Target, the FKBP-type PPIase domain of trigger factor from Hamiltonella defensa subsp. Acyrthosiphon pisum: GDRVTFDFTGSVDGEKFEGGTASDFVMNLGEGNMIPGFEEGIVGHKMSEEFNITLTFPDEYHSESLKGKESQFLIHLKKIEKFQLP

Starting design, a 74-residue minibinder: SRREELLEMMLENADRLADRYLRERRRRGLRGLSAEELERRVEEILKAVLVLYPYAPEELVRIVRRRIREKLAQ

Predicted structure:
């Protein structure tokens, strides 16, 4: 799948939380390991675009303070790399 | 494979975030980390690596935490 590089800023009820902000984060699309809805929120957006994704942390999430909570992630999509296999 | 691909992505992000932090410190003229600062920063970076991976197994989390600690310590 394609590889994307992005900045993110996550918030719950308008407040940033520890671990919710990063720059130049990389992710391979299509691997199926991410919070449900996240990959779908990126598809269709363009490089250099800023946009919000609303998602809810699952109840099985490893953070007690975040599980079950709805959050807004501001995404700045910086790079999209197409994967070409031999 | 299933978990190896997740681990490799987590480690790549861990390396990128740790290296960025160290470059920022060097740019500001800061050197060395106290043991207390080291552990605080390890956990902060780990949280960022994990934020979007709801099902990261504990064994992988431990590996990534160790990697971050190693990078920040030397």
């Amino acid at each position: 799948g394609d590889r994307v590089t992005f900045d993110f800023t996550g918030s719950v009820d308008g407040e940033k939380f520890e671990g919710g902000t990063a720059s130049d984060f990389v992710m391979n699309l299509g691997e199926g390991n991410m919070i449900p809805g996240f990959e779908e929120g990126i598809v269709g957006h363009k490089m250099s675009e800023e946009f919000n994704i609303t998602l809810t942390f699952p109840d099985e999430y490893h953070s007690e303070s975040l599980k079950g909570k709805e959050s807004q992630f501001l995404i700045h999509l910086k790079k999209i790399e197409k994967f070409q296999l031999p | 494979s299933r978990r190896e691909e997740l681990l490799e992505m987590m480690l790549e992000n861990a390396d990128r975030l740790a290296d960025r932090y160290l470059r920022e410190r060097r740019r500001r003229g800061l050197r060395g980390l106290s043991a207390e600062e080291l552990e605080r920063r390890v956990e902060e970076i780990l949280k960022a690596v994990l934020v979007l991976y709801p099902y990261a197994p504990e064994e992988l989390v431990r590996i990534v935490r160790r990697r971050i600690r190693e990078k920040l310590a030397q």

The site is a hydrophobic pocket lined by the target's F6, F8, F38 and F73, beside a stretch of exposed backbone at D24 to V26. The binder's first helix lies along that stretch, hydrogen bonding to it through N13 and R16. Its second helix passes the target's E18 and G19 and leads into a loop, placing V51 and L52 in the pocket. All structures and binding effects here come from a prediction model, so they are plausible estimates rather than measurements. Each variant is built on the baseline, the best design so far, and every edit is in the binder.

If M9I and V51K are introduced into the starting design, binding is predicted to weaken greatly. V51 sits against the target's F8, F17, F57 and F73. Lysine leaves F8 and F73 and reaches toward the backbone of the target's E18, while I9 loses the target's N28. A charge among aromatic rings is the likely problem, though the edits are not separated.

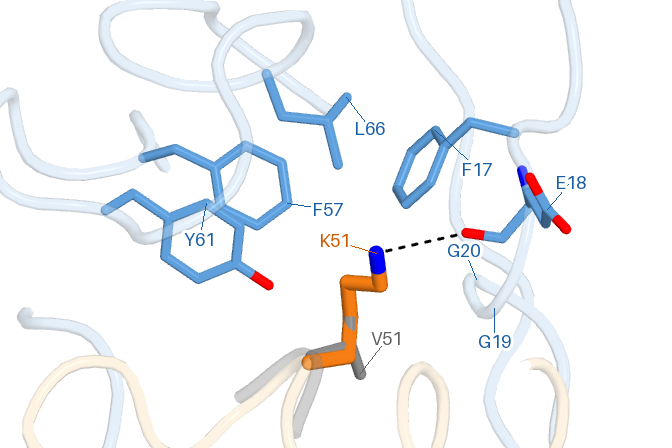
V51K near the target's F17, E18, F57 and Y61, with the old side chain gray, the new one orange and target residues blue. Each close-up shows one of several predicted models, with close polar atoms joined by dashes; the description keeps to bonds found in a majority of the models.

As a variant of the baseline, M9F with E12D and N13Y is a much weaker predicted binder. F9 adds contact with the target's M27, but the shorter D12 loses the salt bridge to the target's R3. Y13 hydrogen bonds to the target backbone at G19 instead of V26, and the binder shifts, parting its R20 from the target's D24. Together the edits appear to unseat the first helix.

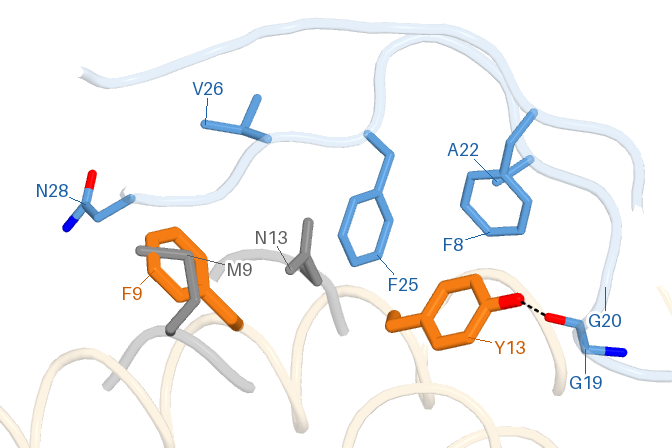
N13Y and M9F with the target's G19, F25, V26 and N28.

With L6S and L50N, predicted affinity for the target increases. S6 largely withdraws from the target's N33. Position 50, which only grazed the target's Y61, now makes a backbone hydrogen bond to H62, and the binder's A56 also settles against that histidine. Better seating around H62 may outweigh the packing lost by the binder's Y53 and P54. Both edits enter the baseline.

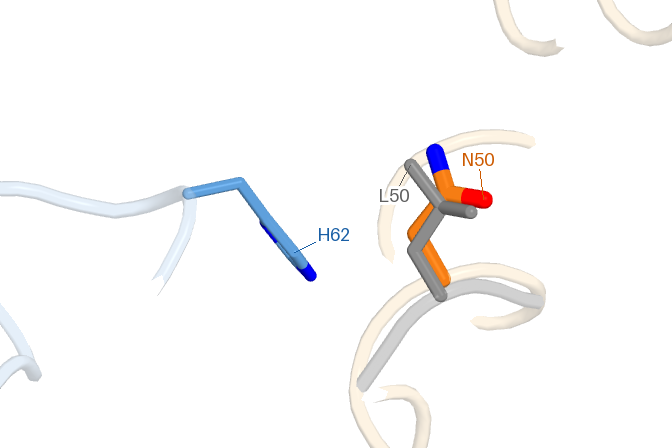
L50N beside the target's H62.

Introduced into this baseline, K47L and Y55L produce no net change in predicted binding. L47 still lies against the target's E18 but cannot form the salt bridge, and position 55 stays at the fringe of the target's H62. The bridge seems dispensable, as exposed charge pairs often are. Neither edit is kept.

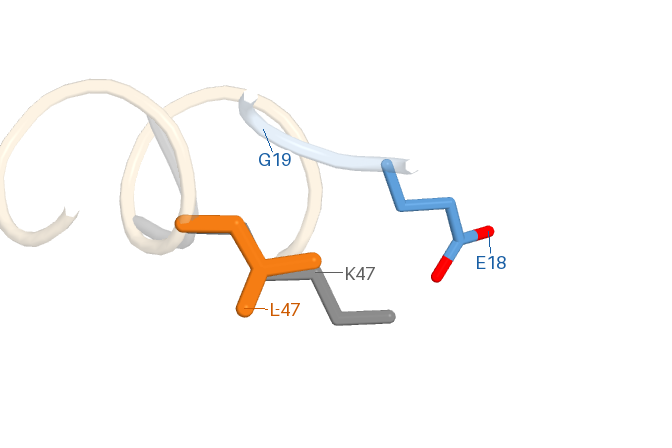
K47L beside the target's E18 and G19.

If R16W, L17T and K47Y are introduced, binding is expected to weaken sharply. The binder can no longer be placed reliably, so the new contacts are unknown. In the baseline, R16 hydrogen bonds to the backbone of the target's D24, L17 skims its A22 and S23, and K47 pairs with its E18. Exchanging flexible polar side chains for bulky rings may disturb both helices.

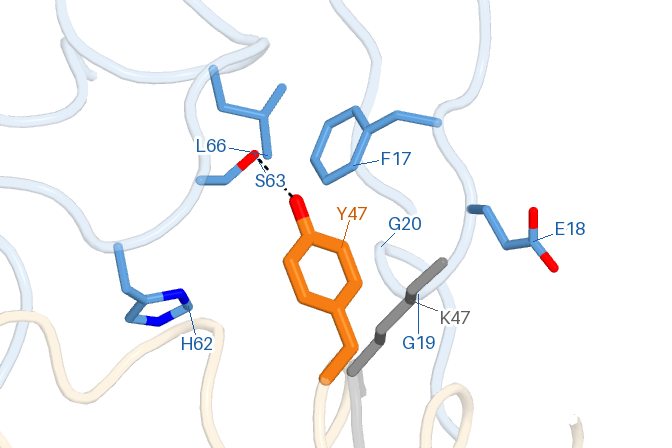
K47Y with the target's F17, E18, G19 and H62.

The variant carrying N13K and Y53I is a far weaker binder in the model, with no dependable bound arrangement. The edits remove the amide that bonds to the backbone of the target's V26 and the ring that covers its N33 and M34. Lysine is plausibly too long to replace that amide, but either edit could contribute.

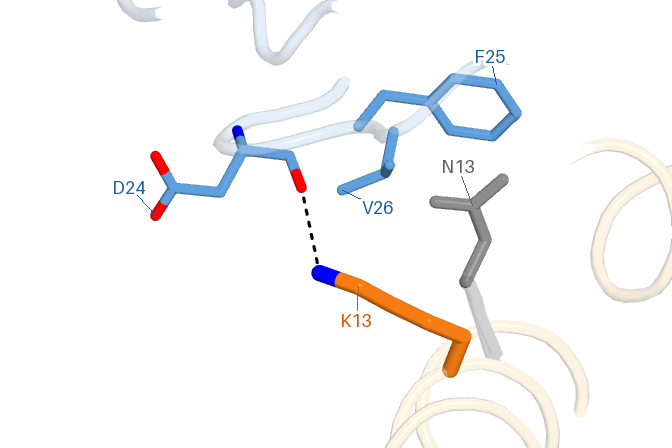
N13K with the target's D24, F25 and V26.

With N13Y and K47S, computed affinity falls steeply, and the placement is again too uncertain to read. The baseline's side-chain links to the target's V26 backbone and E18 are both at stake. Since the earlier K47L variant tolerates losing its salt bridge, suspicion falls mainly on replacing N13.

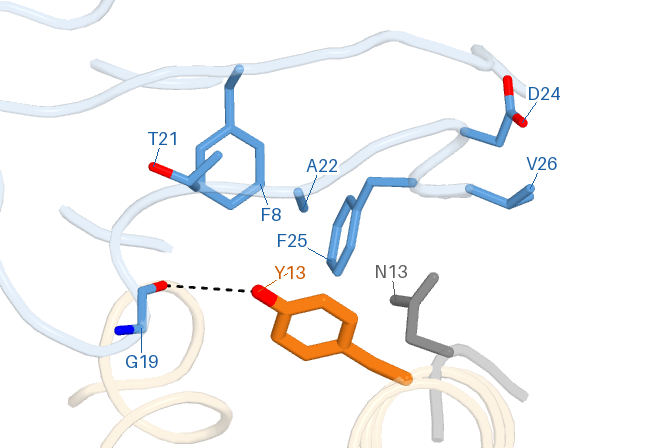
N13Y with the target's F8, G19, F25 and V26.

Introduced alone, N50I produces a gain in predicted binding. Position 50 keeps its backbone hydrogen bond to the target's H62, and isoleucine now also rests against the histidine. A main-chain bond leaves the side chain free to do a second job, and the added nonpolar contact probably explains the gain. I50 joins the baseline.

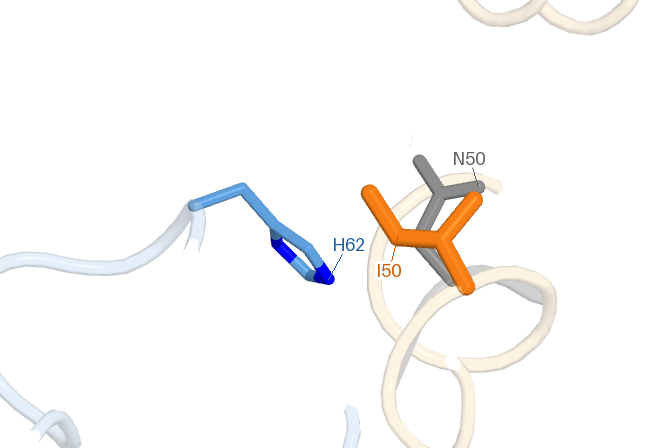
N50I beside the target's H62.

If M9I and Y53S are introduced, modelled binding stays about the same. I9 keeps the target's V26 and loses M27. S53 gives up packing against the target's N33 and M34 but preserves the backbone hydrogen bond to H62, which suggests that the ring at 53 is not essential. The baseline is unchanged.

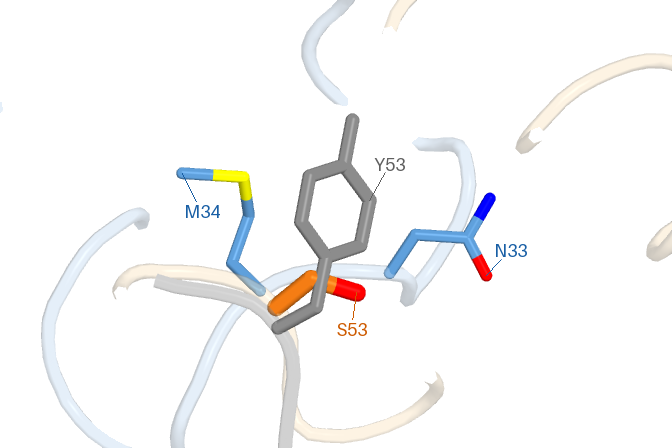
Y53S beside the target's N33 and M34.

As a variant of the baseline, R20H with L52I is predicted to be an equally effective binder. H20 still touches the target's S23 but lacks the salt bridge to D24. I52 trades the target's F6, F8 and F73 for F25, M34 and I35, keeping F38 and the main-chain bond to I35. The pocket apparently accepts another aliphatic shape of the same size. Neither edit is carried forward.

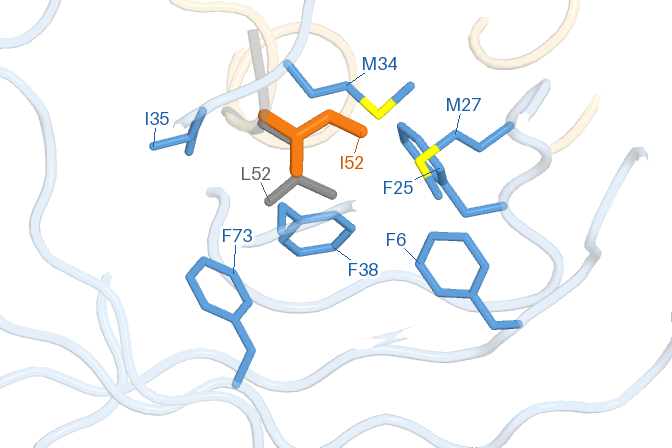
L52I among the target's F6, F25, M34, I35, F38 and F73.

With E44I, P54A and A56V, predicted affinity rises. E44 holds a negative charge near the target's E18, and isoleucine replaces that repulsion with packing. A54 gives up proline's contacts with the target's M34 and I35 but forms a main-chain hydrogen bond with N33; unlike proline, alanine has a backbone NH to donate. V56 meets the target's H62, as alanine did. The first two changes offer plausible explanations, but none is tested alone. All three enter the baseline.

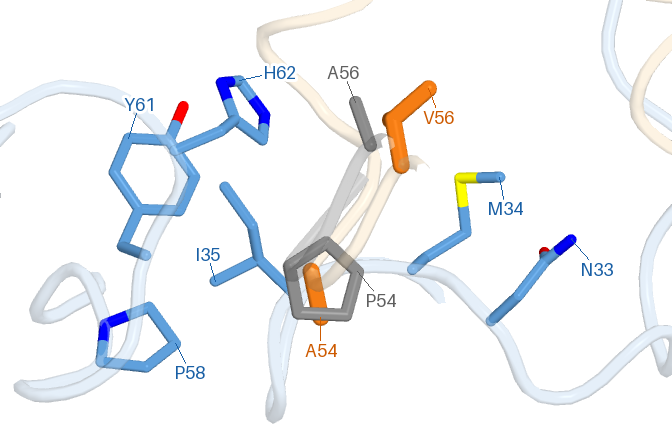
P54A and A56V with the target's N33, M34, I35 and H62.

Introduced into the new baseline, M9L, K47T and L52W produce a loss in predicted binding. L9 keeps methionine's partners, and T47 moves from the target's E18 to G19. W52 retains leucine's pocket contacts and adds others, including the target's F25, M27 and I75. However, the binder's E12 loses the target's R3 and V26, and S6 loses its hydrogen bond to the target's N33. The large ring may fill the pocket at the expense of the first helix's fit.

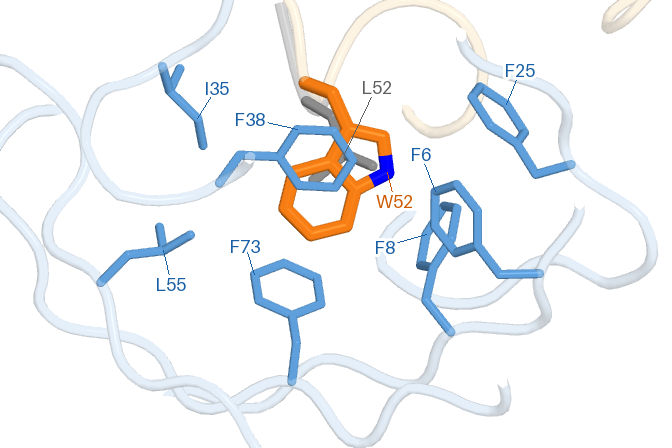
L52W among the target's F6, F8, F25, I35, F38 and F73.

If A48R and I50F are introduced, binding is expected to stay much as it is. R48 reaches beyond the target's G19 to T21 and A22, hydrogen bonding to the T21 backbone. F50 keeps the backbone bond to the target's H62 but loses the packing. A gain and a loss may cancel, or both may be small. The baseline stands.

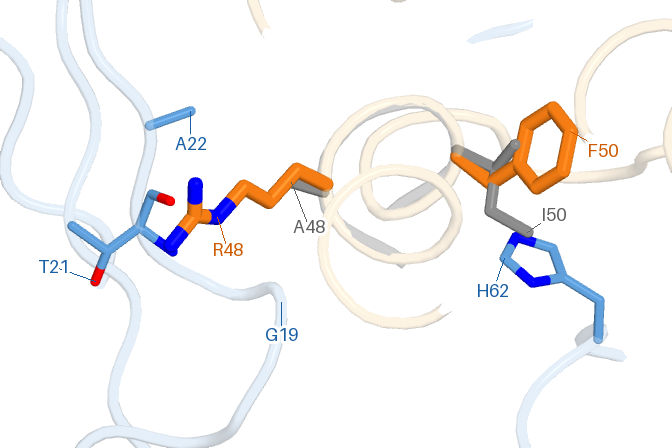
A48R and I50F with the target's G19, T21, A22 and H62.

The variant with S6M and Y53F binds about as well as the baseline in the model. M6 loses serine's hydrogen bond to the target's N33. F53 also leaves N33, while holding on to the target's M34 and H62. These side-chain contacts with N33 seem to matter little, and the edits are set aside.

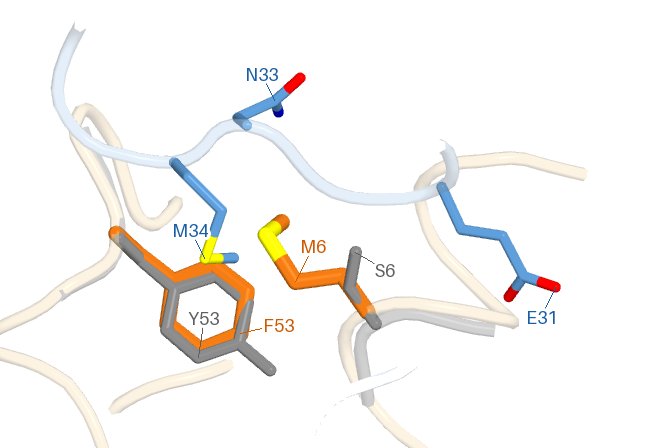
Y53F and S6M with the target's E31, N33 and M34.

With R31G and Y53F, predicted affinity is maintained. The binder's position 31 lies in a loop with no lasting target contact before or after. Here F53 keeps all of tyrosine's partners, the target's N33, M34 and H62, so the hydroxyl appears unnecessary. The baseline stays the same.

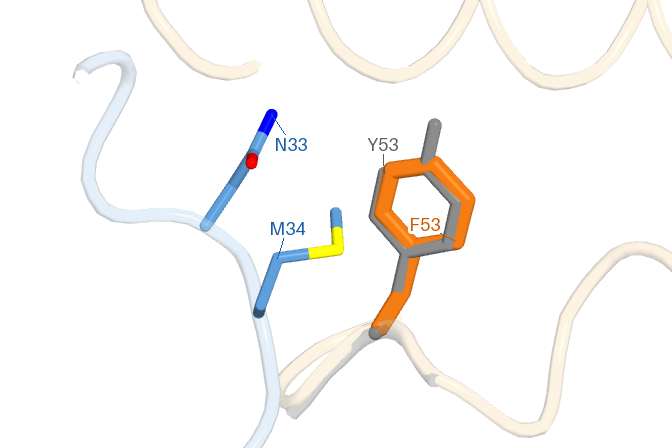
Y53F beside the target's N33 and M34.

Introduced together, S6T and E12M produce no net change in computed binding. Threonine's hydroxyl preserves the hydrogen bond to the target's N33. M12 loses the salt bridge to the target's R3 and only brushes R3 and V26, so this charge pair also looks optional. Neither edit is kept.

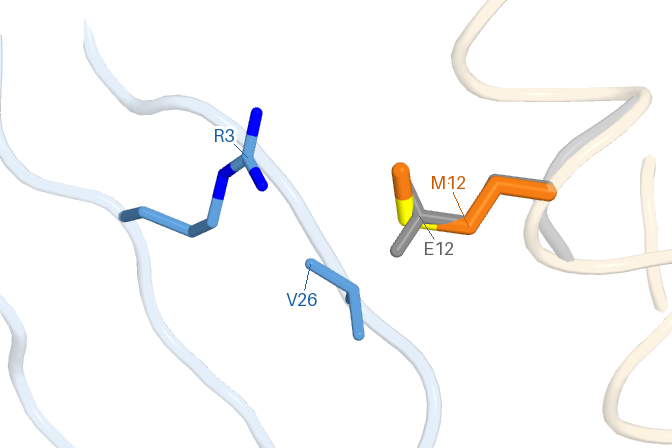
E12M beside the target's R3 and V26.

If R16K, V51Q and Y53W are introduced, binding is predicted to weaken. K16 keeps the bond to the target's D24 backbone but leaves V26, and W53 exchanges the target's N33 for F25. Q51 gains hydrogen bonds to the target's G19 and Y61 while losing F8 and F57. As with V51K, new polar bonds seem a poor trade for packing against aromatic rings, though the other edits may share the cost.

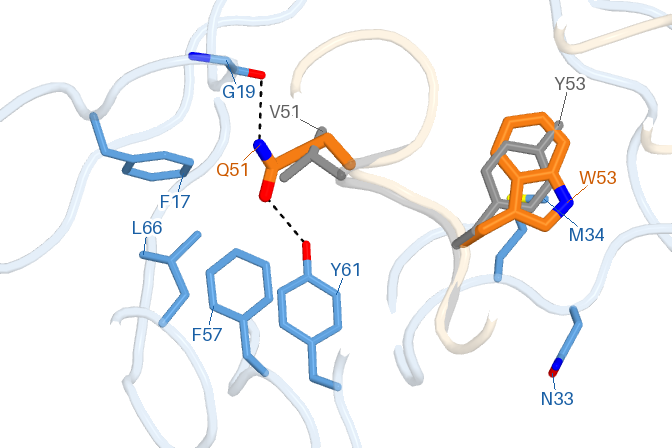
V51Q and Y53W with the target's F17, G19, M34, F57 and Y61.

The best design overall carries L6S, E44I, L50I (by way of N50), P54A and A56V. It is predicted to bind far better than the start, and its interface is modelled with confidence.

Final design: SRREESLEMMLENADRLADRYLRERRRRGLRGLSAEELERRVEIILKAVIVLYAYVPEELVRIVRRRIREKLAQ

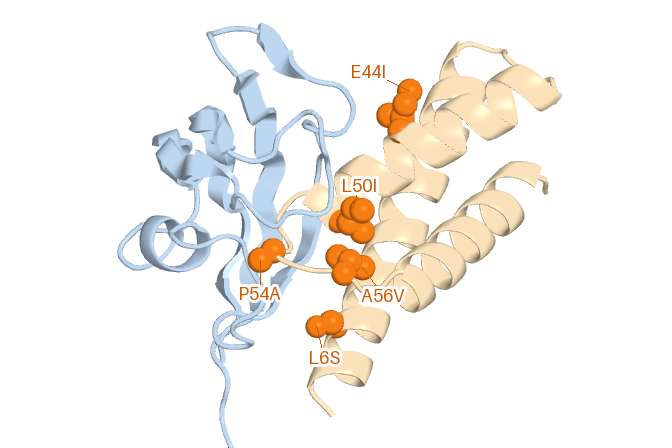
The final complex, with the target pale blue, the binder pale orange and side chains that differ from the start as orange spheres.

For this target, the predictions favor compact aliphatic side chains in the aromatic pocket: valine at binder position 51, and leucine or isoleucine at 52. Along the first helix they favor keeping N13 and R16, which hydrogen bond to the target's exposed backbone. At the rim they favor isoleucine at 50 against the target's H62 and, as a group, a nonpolar residue at 44 beside the target's E18, alanine at 54 for a main-chain bond to its N33, and valine at 56.

Binder positions 6 and 53 accept several side chains, and the salt bridges from 12, 20 and 47 each appear dispensable. The changes to avoid, all inferred from variants with several edits, are a charged or polar residue at 51, tryptophan at 52, a long or bulky replacement for N13, and possibly a large ring at 16.